Designing a nanobody against a glycosyl hydrolase family 32 protein

This site poses a mixed chemical problem: oily and aromatic side chains lie beside a loop rich in charged and polar groups, and a binder has to suit both. The target is a glycosyl hydrolase family 32 N-terminal domain-containing protein from Candidatus Gallibacteroides avistercoris. All structures and outcomes here are computed, and none has been measured.

Target sequence: MFKHGDWYYMFYIGFENVDLARIGVARSRDGITNWERFPANPIISPDKDQWDASACYKPFVIYDTKEKKWRLWYNGRNGSFEQIGLAIYNGEDLGFPK

Starting nanobody: EVQLVESGGGLVQAGGSLRLSCAASGRTFSIDKMGWFRQAPGKERTFVARIRLYFVSIYYADSVKGRFTISRDNAKNTVYLQMNSLKPEDTAIYYCAANLRRETSPGYRYWGQGTQVTVSS

Structure prediction before any mutation:
Amino acid sequence: MFKHGDWYYMFYIGFENVDLARIGVARSRDGITNWERFPANPIISPDKDQWDASACYKPFVIYDTKEKKWRLWYNGRNGSFEQIGLAIYNGEDLGFPK
Amino acid sequence: EVQLVESGGGLVQAGGSLRLSCAASGRTFSIDKMGWFRQAPGKERTFVARIRLYFVSIYYADSVKGRFTISRDNAKNTVYLQMNSLKPEDTAIYYCAANLRRETSPGYRYWGQGTQVTVSS
């Protein structure tokens, strides 16, 4: 869970089927109740025939205030092989509706 | 529905460069990722490069790392493939592909018509 501005953000995993983990994001004013899911979730999904084809999970995020970018590290798995990936959102508001 | 149109293919000498473009139209705000694939004569279509568009991440096939660069225009729904140090084995039809955020499949649902790249000795 990550606090930025007036919001608490949660980057979480959800399963499409038993094993196919995807990453989504939600936000809350108090970090406890009334979580608003991003309408266009999931934000990171497995990519067929690639290093993260089996699952995307263990999201970790920071907001870089100088560059105004969100940096998201995550685990990708392909079969039994795991690697860490980095994904970047340019901007502050993550595109949530008002 | 998304439509993809590739451009920029052609004939080039080995060691040369080409820049491919893929313009997306239709419901482009829903695109999760765009990628490039290629198909050499008599072979299966293979992965070249992919870029995710919301949280941006880039991945290349080992055979093109360091020579090819995938990028996008921040203001437009266009991705590019800059191909440098081209080799005869890069000769193929290059296809642009896209998938939407809410697609359940990890693959690519939308495909362009392809653009021919020919690298001569």

Residues are numbered sequentially along each chain, with no antibody numbering scheme. Every change is in the nanobody, whose binding loops are CDR1, CDR2 and CDR3. Each variant is built from the best design so far and compared with it.

1. What do R52D and R101N do together? They are predicted to be strongly deleterious. In the starting design, binder R52 in CDR2 rests against target I44, forms a salt bridge with target D52, and hydrogen-bonds to Y74 and the S45 backbone. Binder R101 in CDR3 lies against target A40. An aspartate at binder position 52 may repel the target's aspartate, but the variant cannot be placed reliably, and this pair alone cannot assign blame. The starting design stays.

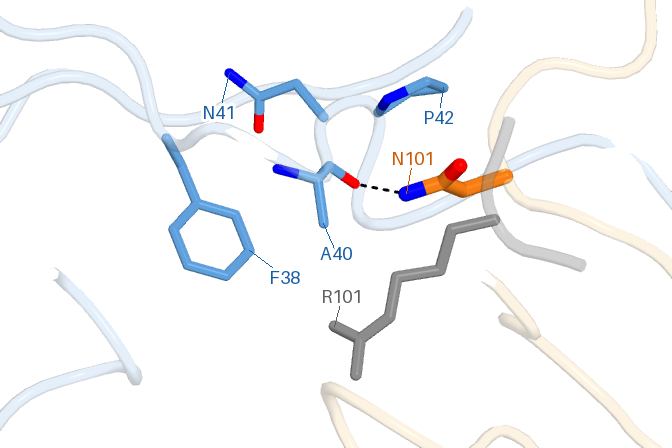
R101N is shown near target F38, A40, N41 and P42, with the old side chain gray, the new one orange and target residues blue. Dashes in these pictures mark polar contacts in a single prediction; a bond that most other predictions lack is treated as absent in the text.

2. What happens with S57N in CDR2? The change is predicted to be neutral and is not kept. Like the serine, the asparagine touches target A87, and it adds hydrogen bonds to target Y74 and the L86 backbone. These may only repay the cost of taking polar groups out of water.

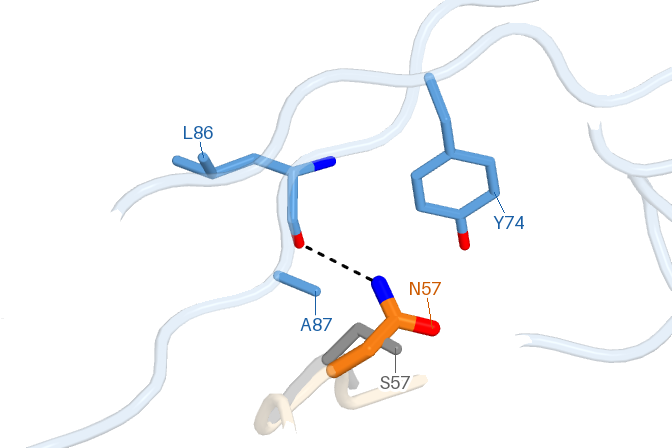
S57N is shown with target Y74, L86 and A87.

3. How does R52I fare alongside S57N? The modelled interaction gets much weaker, and the pair is dropped. Isoleucine cannot reproduce the arginine's salt bridge to target D52 or its hydrogen bonds. Since S57N alone is neutral, R52I is the likelier cause in this setting, though no dependable structure shows what the new residues do.

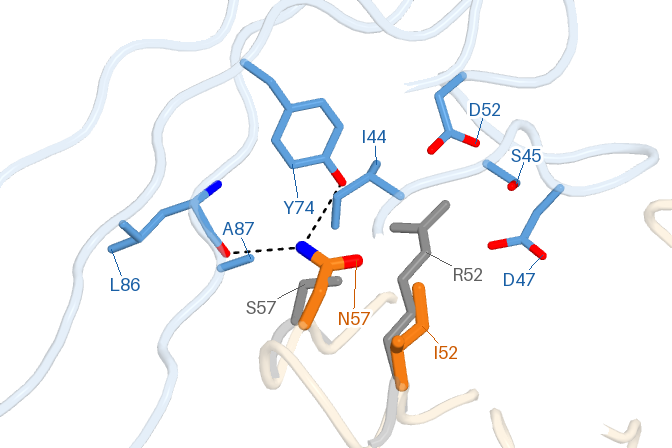
R52I and S57N appear with target I44, S45, D47, D52, Y74, L86 and A87.

4. What follows from R50Y, R52F and S105T? This variant is far less likely to bind, by the model, and is set aside. Binder R50 and R52 pair with target D47 and D52 respectively, while binder S105 only grazes target R22. Uncharged rings cannot form either salt bridge, which may explain the result, but the variant's position on the target is uncertain.

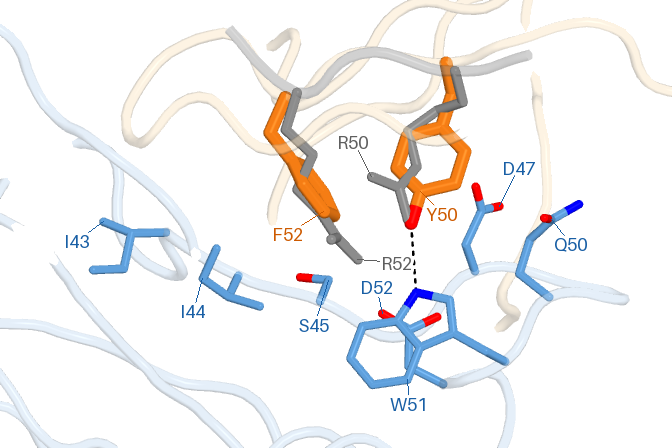
R52F and R50Y are shown with target I43, I44, S45, D47, Q50, W51 and D52.

5. What does S105T do by itself? It is predicted to be harmless but brings no gain, so the starting design stands. Both serine and threonine at this CDR3 position merely brush target R22, and the added methyl group apparently finds little to touch. This points toward the arginine replacements as the trouble in variant 4.

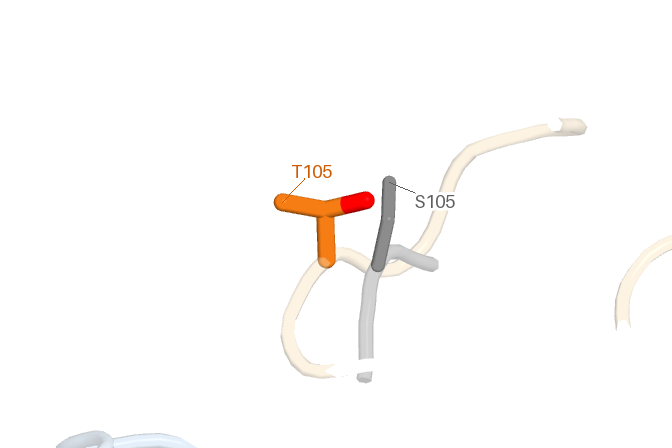
S105T is shown with no target residue near enough to draw.

6. What is the effect of R52Y, S57G and Y108S? The set is expected to reduce affinity sharply and is discarded. It removes the charge facing target D52, the side chain beside target A87 and a ring that skims target D47. Glycine may also loosen CDR2. The model settles on no clear arrangement, and these possible costs cannot be separated.

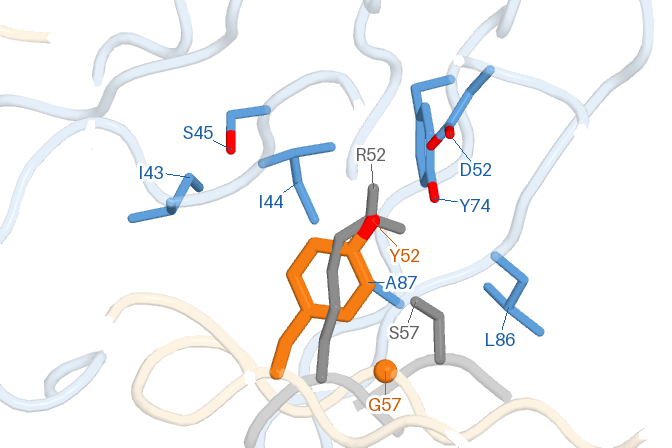
R52Y and S57G appear with target I43, I44, S45, D52, Y74, L86 and A87.

7. How do V56A, S57L and S105T turn out? They are predicted to be harmful, and none is kept. Binder V56 makes a backbone-to-backbone hydrogen bond with I88 in a target strand, next to where binder S57 meets target A87. Alanine favors an extended backbone less than valine does, and leucine may crowd the strand. Both ideas are tentative without a trustworthy pose, while S105T, neutral alone, is a less likely cause.

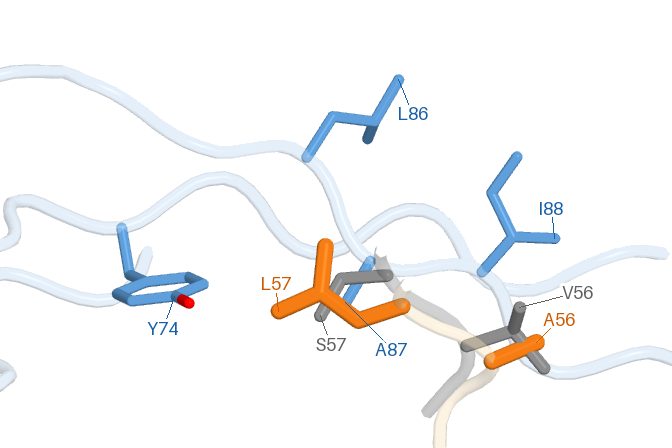
S57L and V56A are shown with target Y74, L86, A87 and I88.

8. What does R101N do on its own? The modelled interaction gets stronger, making this the best design so far. The arginine simply lies against target A40, whereas the asparagine touches both A40 and N41 and hydrogen-bonds to the A40 backbone. A short amide seems well matched to this loop. The result also implicates R52D in variant 1.

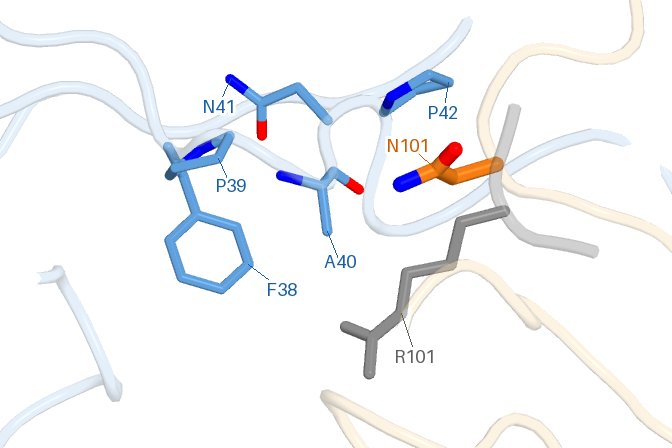
R101N is shown with target F38, P39, A40, N41 and P42.

9. With N101 carried forward, what do F29S, R52I and R102T do? They are predicted to be very harmful and are dropped. Binder I52 still touches target I44 but loses the arginine's hydrogen bonds and its salt bridges, which in the best design so far reach target D47 as well as D52. Binder position 29 loses a faint contact with target A40, and position 102 has no steady partner before or after. New hydrogen bonds, from binder K33 to the target P46 backbone and binder Y108 to target D47, evidently do not compensate. The arginine's loss may matter here, but it is not isolated.

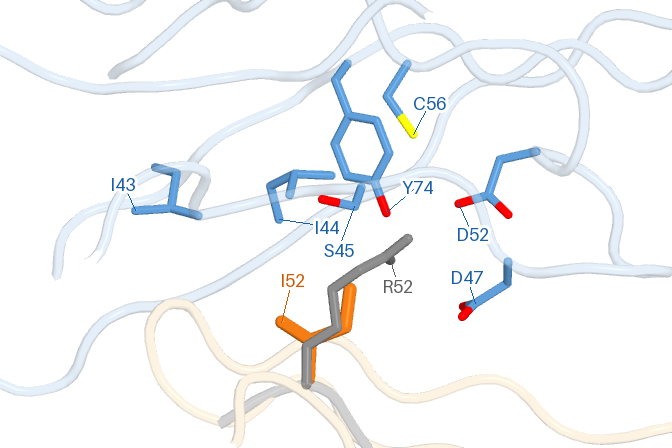
R52I appears with target I43, I44, S45, D47, D52, C56 and Y74.

10. How does S57N behave in the design carrying N101? It is expected to leave affinity about the same and is not adopted. The asparagine stays against target A87 and hydrogen-bonds to the L86 backbone. Meanwhile target D47 gains a hydrogen bond from binder Y108 and loses its salt bridge with binder R52, so gains and losses may cancel.

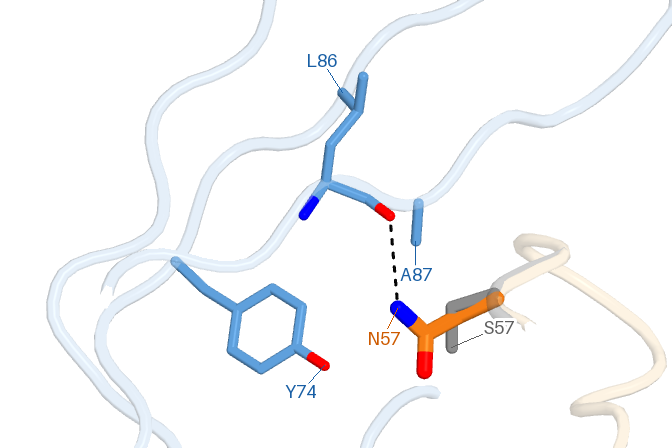
S57N is drawn beside target Y74, L86 and A87.

11. What comes of R52W with Y54R? By the model, binding becomes far less likely, so neither is kept. Binder Y54 nestles among target F38, I43, Y89 and L94 and hydrogen-bonds to the L94 backbone. Arginine would bring a charge to this largely nonpolar patch, while tryptophan at 52 removes one beside the target's aspartates. Either could hurt, and no reliable complex emerges to distinguish them.

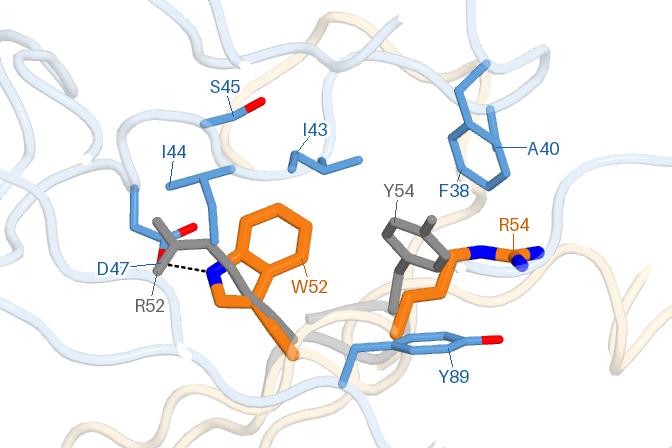
R52W and Y54R are shown with target F38, A40, I43, I44, S45, D47 and Y89.

12. What about R50Q, V56A and G107L? The combination is predicted to be strongly deleterious and is left behind. Glutamine cannot keep binder R50's salt bridge to target D47, alanine may unsettle the backbone pairing with target I88, and leucine adds bulk where glycine just reaches target K48. With the variant's placement unresolved, these remain possibilities.

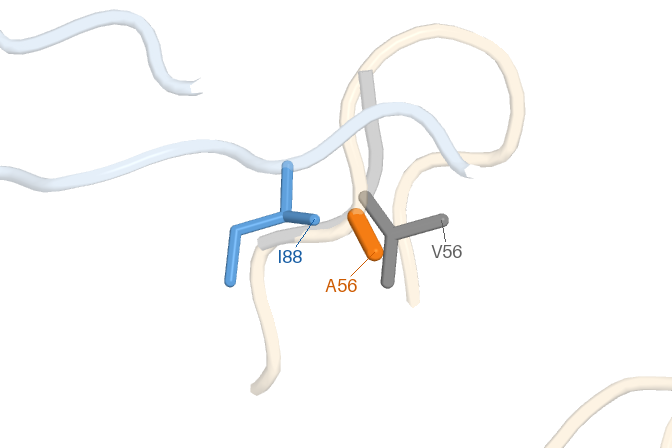
V56A is shown with target I88.

13. How do S57N, Y59L and N99K fare together? They are expected to enhance affinity, and all three enter the best design so far. Binder N57 keeps the contact with target A87 and adds a hydrogen bond to Y74. Binder L59 covers target Q50 and W51 as the tyrosine does, and position 99 has no lasting target contact in either form. Some contacts vanish, including those of binder K33 with target D47, binder R52 with target Y74 and binder E103 with target R22. Since S57N alone is neutral, the other changes or the combination probably matter, but the contacts do not explain the gain.

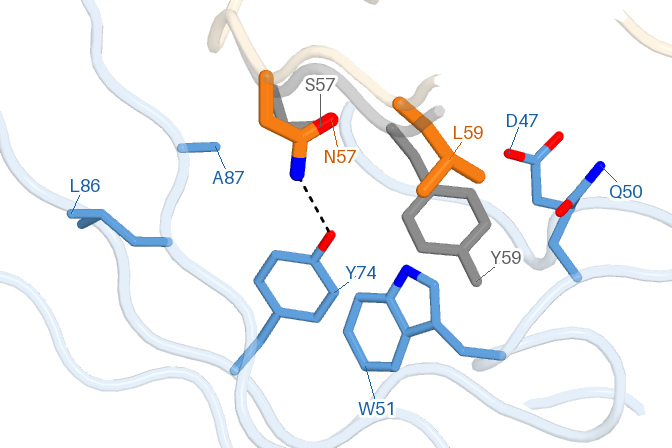
S57N and Y59L appear with target D47, Q50, W51, Y74, L86 and A87.

14. What does F55W do in CDR2? The modelled interaction weakens greatly, and phenylalanine stays. Both rings meet the same hydrophobic cluster, target F11, I43, W70, L72, A87, I88, Y89 and L94. With tryptophan, however, binder Y54 loses touch with target I43 and Y89, and binder R50 fits less closely against target D47. The larger ring seems to displace other parts of the interface.

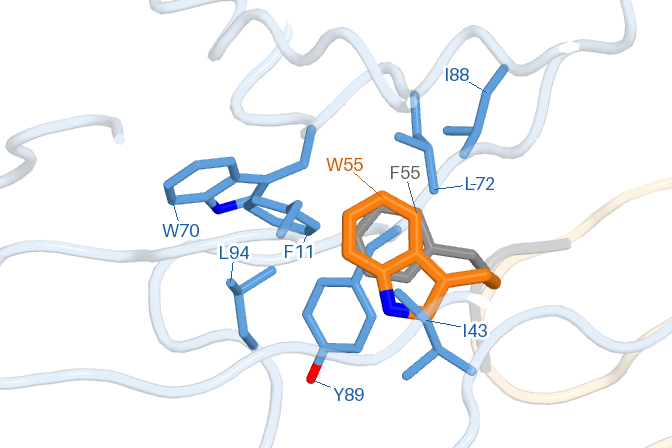
F55W is shown among target F11, I43, W70, L72, I88, Y89 and L94.

15. What happens when R52I is made alone at this stage? It is predicted to be neutral and is not carried forward. Isoleucine keeps the contact with target I44 but gives up the bonds to target D52 and the S45 backbone, and binder N57 loses its bond to target Y74. Binder K33 now hydrogen-bonds to that S45 backbone and leans on target D47, perhaps filling in. Set against variants 3 and 9, this suggests that the arginine's value depends on the surrounding sequence.

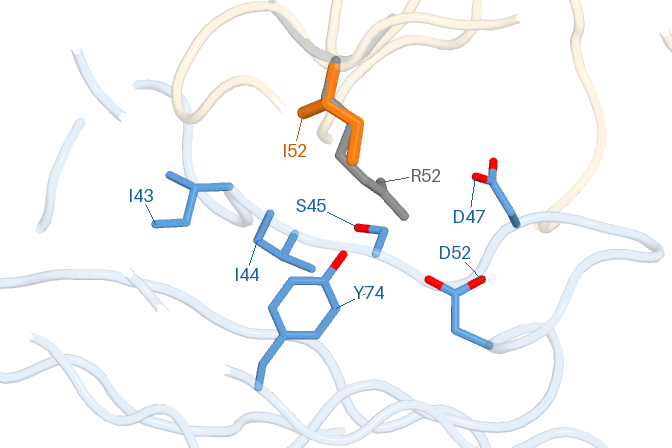
R52I is drawn with target I43, I44, S45, D47, D52 and Y74.

16. What is the result of Y54I, N101V and T104E? A large drop in affinity is expected, so the set is rejected. Binder I54 retains target F38 and Y89 but loses I43 and L94, and binder F55 slips from target W70 and I88. Binder V101 hardly reaches target A40 and lacks the amide's hydrogen bond. Binder T104 touches target E16 and bonds through its backbone to target R22, whereas glutamate puts a like charge near E16. Each change could contribute.

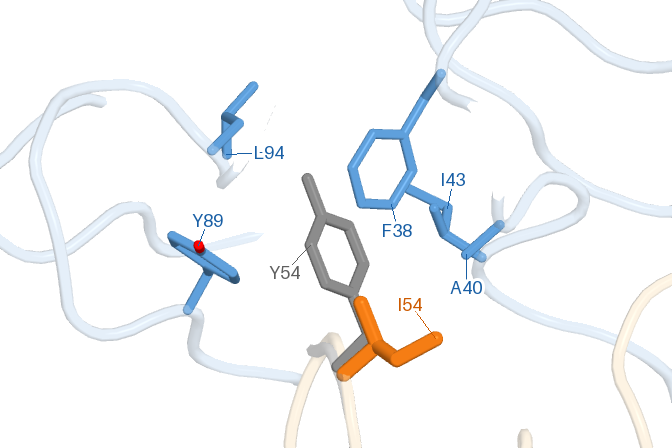
Y54I is shown with target F38, A40, I43, Y89 and L94.

17. How does D32E in CDR1 combine with R52I? The pair is predicted to be beneficial, and both are kept. Binder D32 only skims target I43 and S45, but the longer glutamate lies along I43, I44 and S45 and hydrogen-bonds to the S45 side chain and backbone. Binder I52 keeps only the arginine's contact with target I44, while binder K33 gains bonds to the target S45 and P46 backbone. Hydrogen bonds from binder N57 to target Y74 and binder R102 to target P39 are lost. Because R52I alone is neutral in the same design, the gain appears to come from D32E, at least when paired with I52.

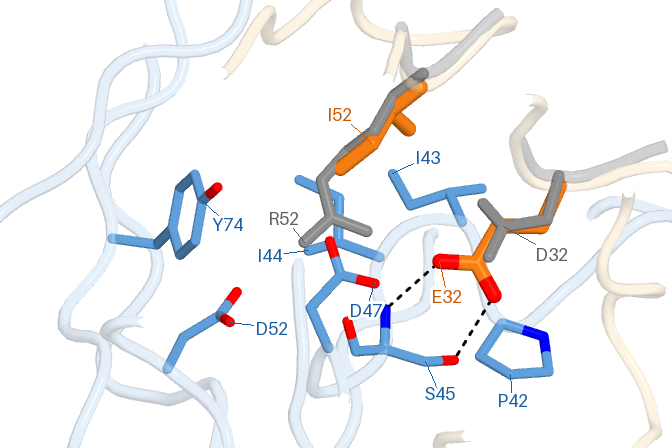
R52I and D32E appear with target P42, I43, I44, S45, D47, D52 and Y74.

Variant 17 is the best design overall, carrying D32E, R52I, S57N, Y59L, N99K and R101N. By the model it is far more likely to bind than the starting nanobody, and its interface is predicted with confidence.

Final sequence: EVQLVESGGGLVQAGGSLRLSCAASGRTFSIEKMGWFRQAPGKERTFVARIILYFVNILYADSVKGRFTISRDNAKNTVYLQMNSLKPEDTAIYYCAAKLNRETSPGYRYWGQGTQVTVSS

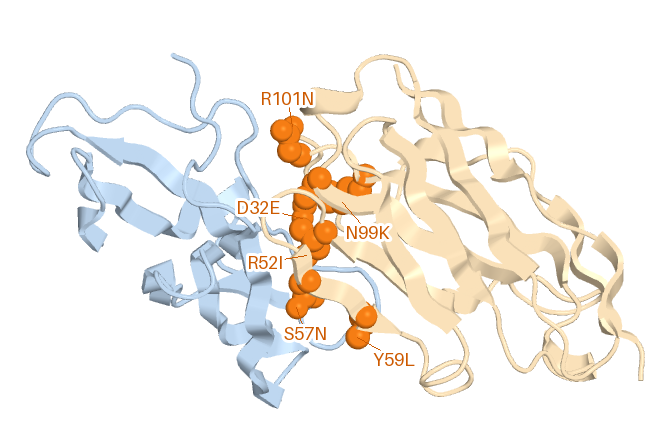
The final complex is shown with the target pale blue, the binder pale orange and the side chains that differ from the start as orange spheres.

On the target's hydrophobic patch, the predictions favor binder F55 and Y54, a phenyl ring that fits the cluster and a tyrosine that can also bond to the target L94 backbone. Beside them, binder V56 pairs with the target strand at I88. Position 57 accepts serine or asparagine, and either tyrosine or leucine at 59 covers target Q50 and W51.

Along the polar loop, the predictions favor positive charges at binder 33 and 50 facing target D47, plus side chains of the right length to bond with the target's backbone: glutamate at 32 for S45 and asparagine at 101 for A40. Binder position 52 sits against target I44 and appears to depend on context. Every variant replacing its arginine fares poorly until N57, L59 and K99 are all present, after which isoleucine is tolerated.

The predictions argue directly against tryptophan at binder 55. Less certainly, because these changes come in groups, they also disfavor replacing binder R50, Y54 or V56, putting leucine at 57, and placing an acidic side chain next to target D52 or E16.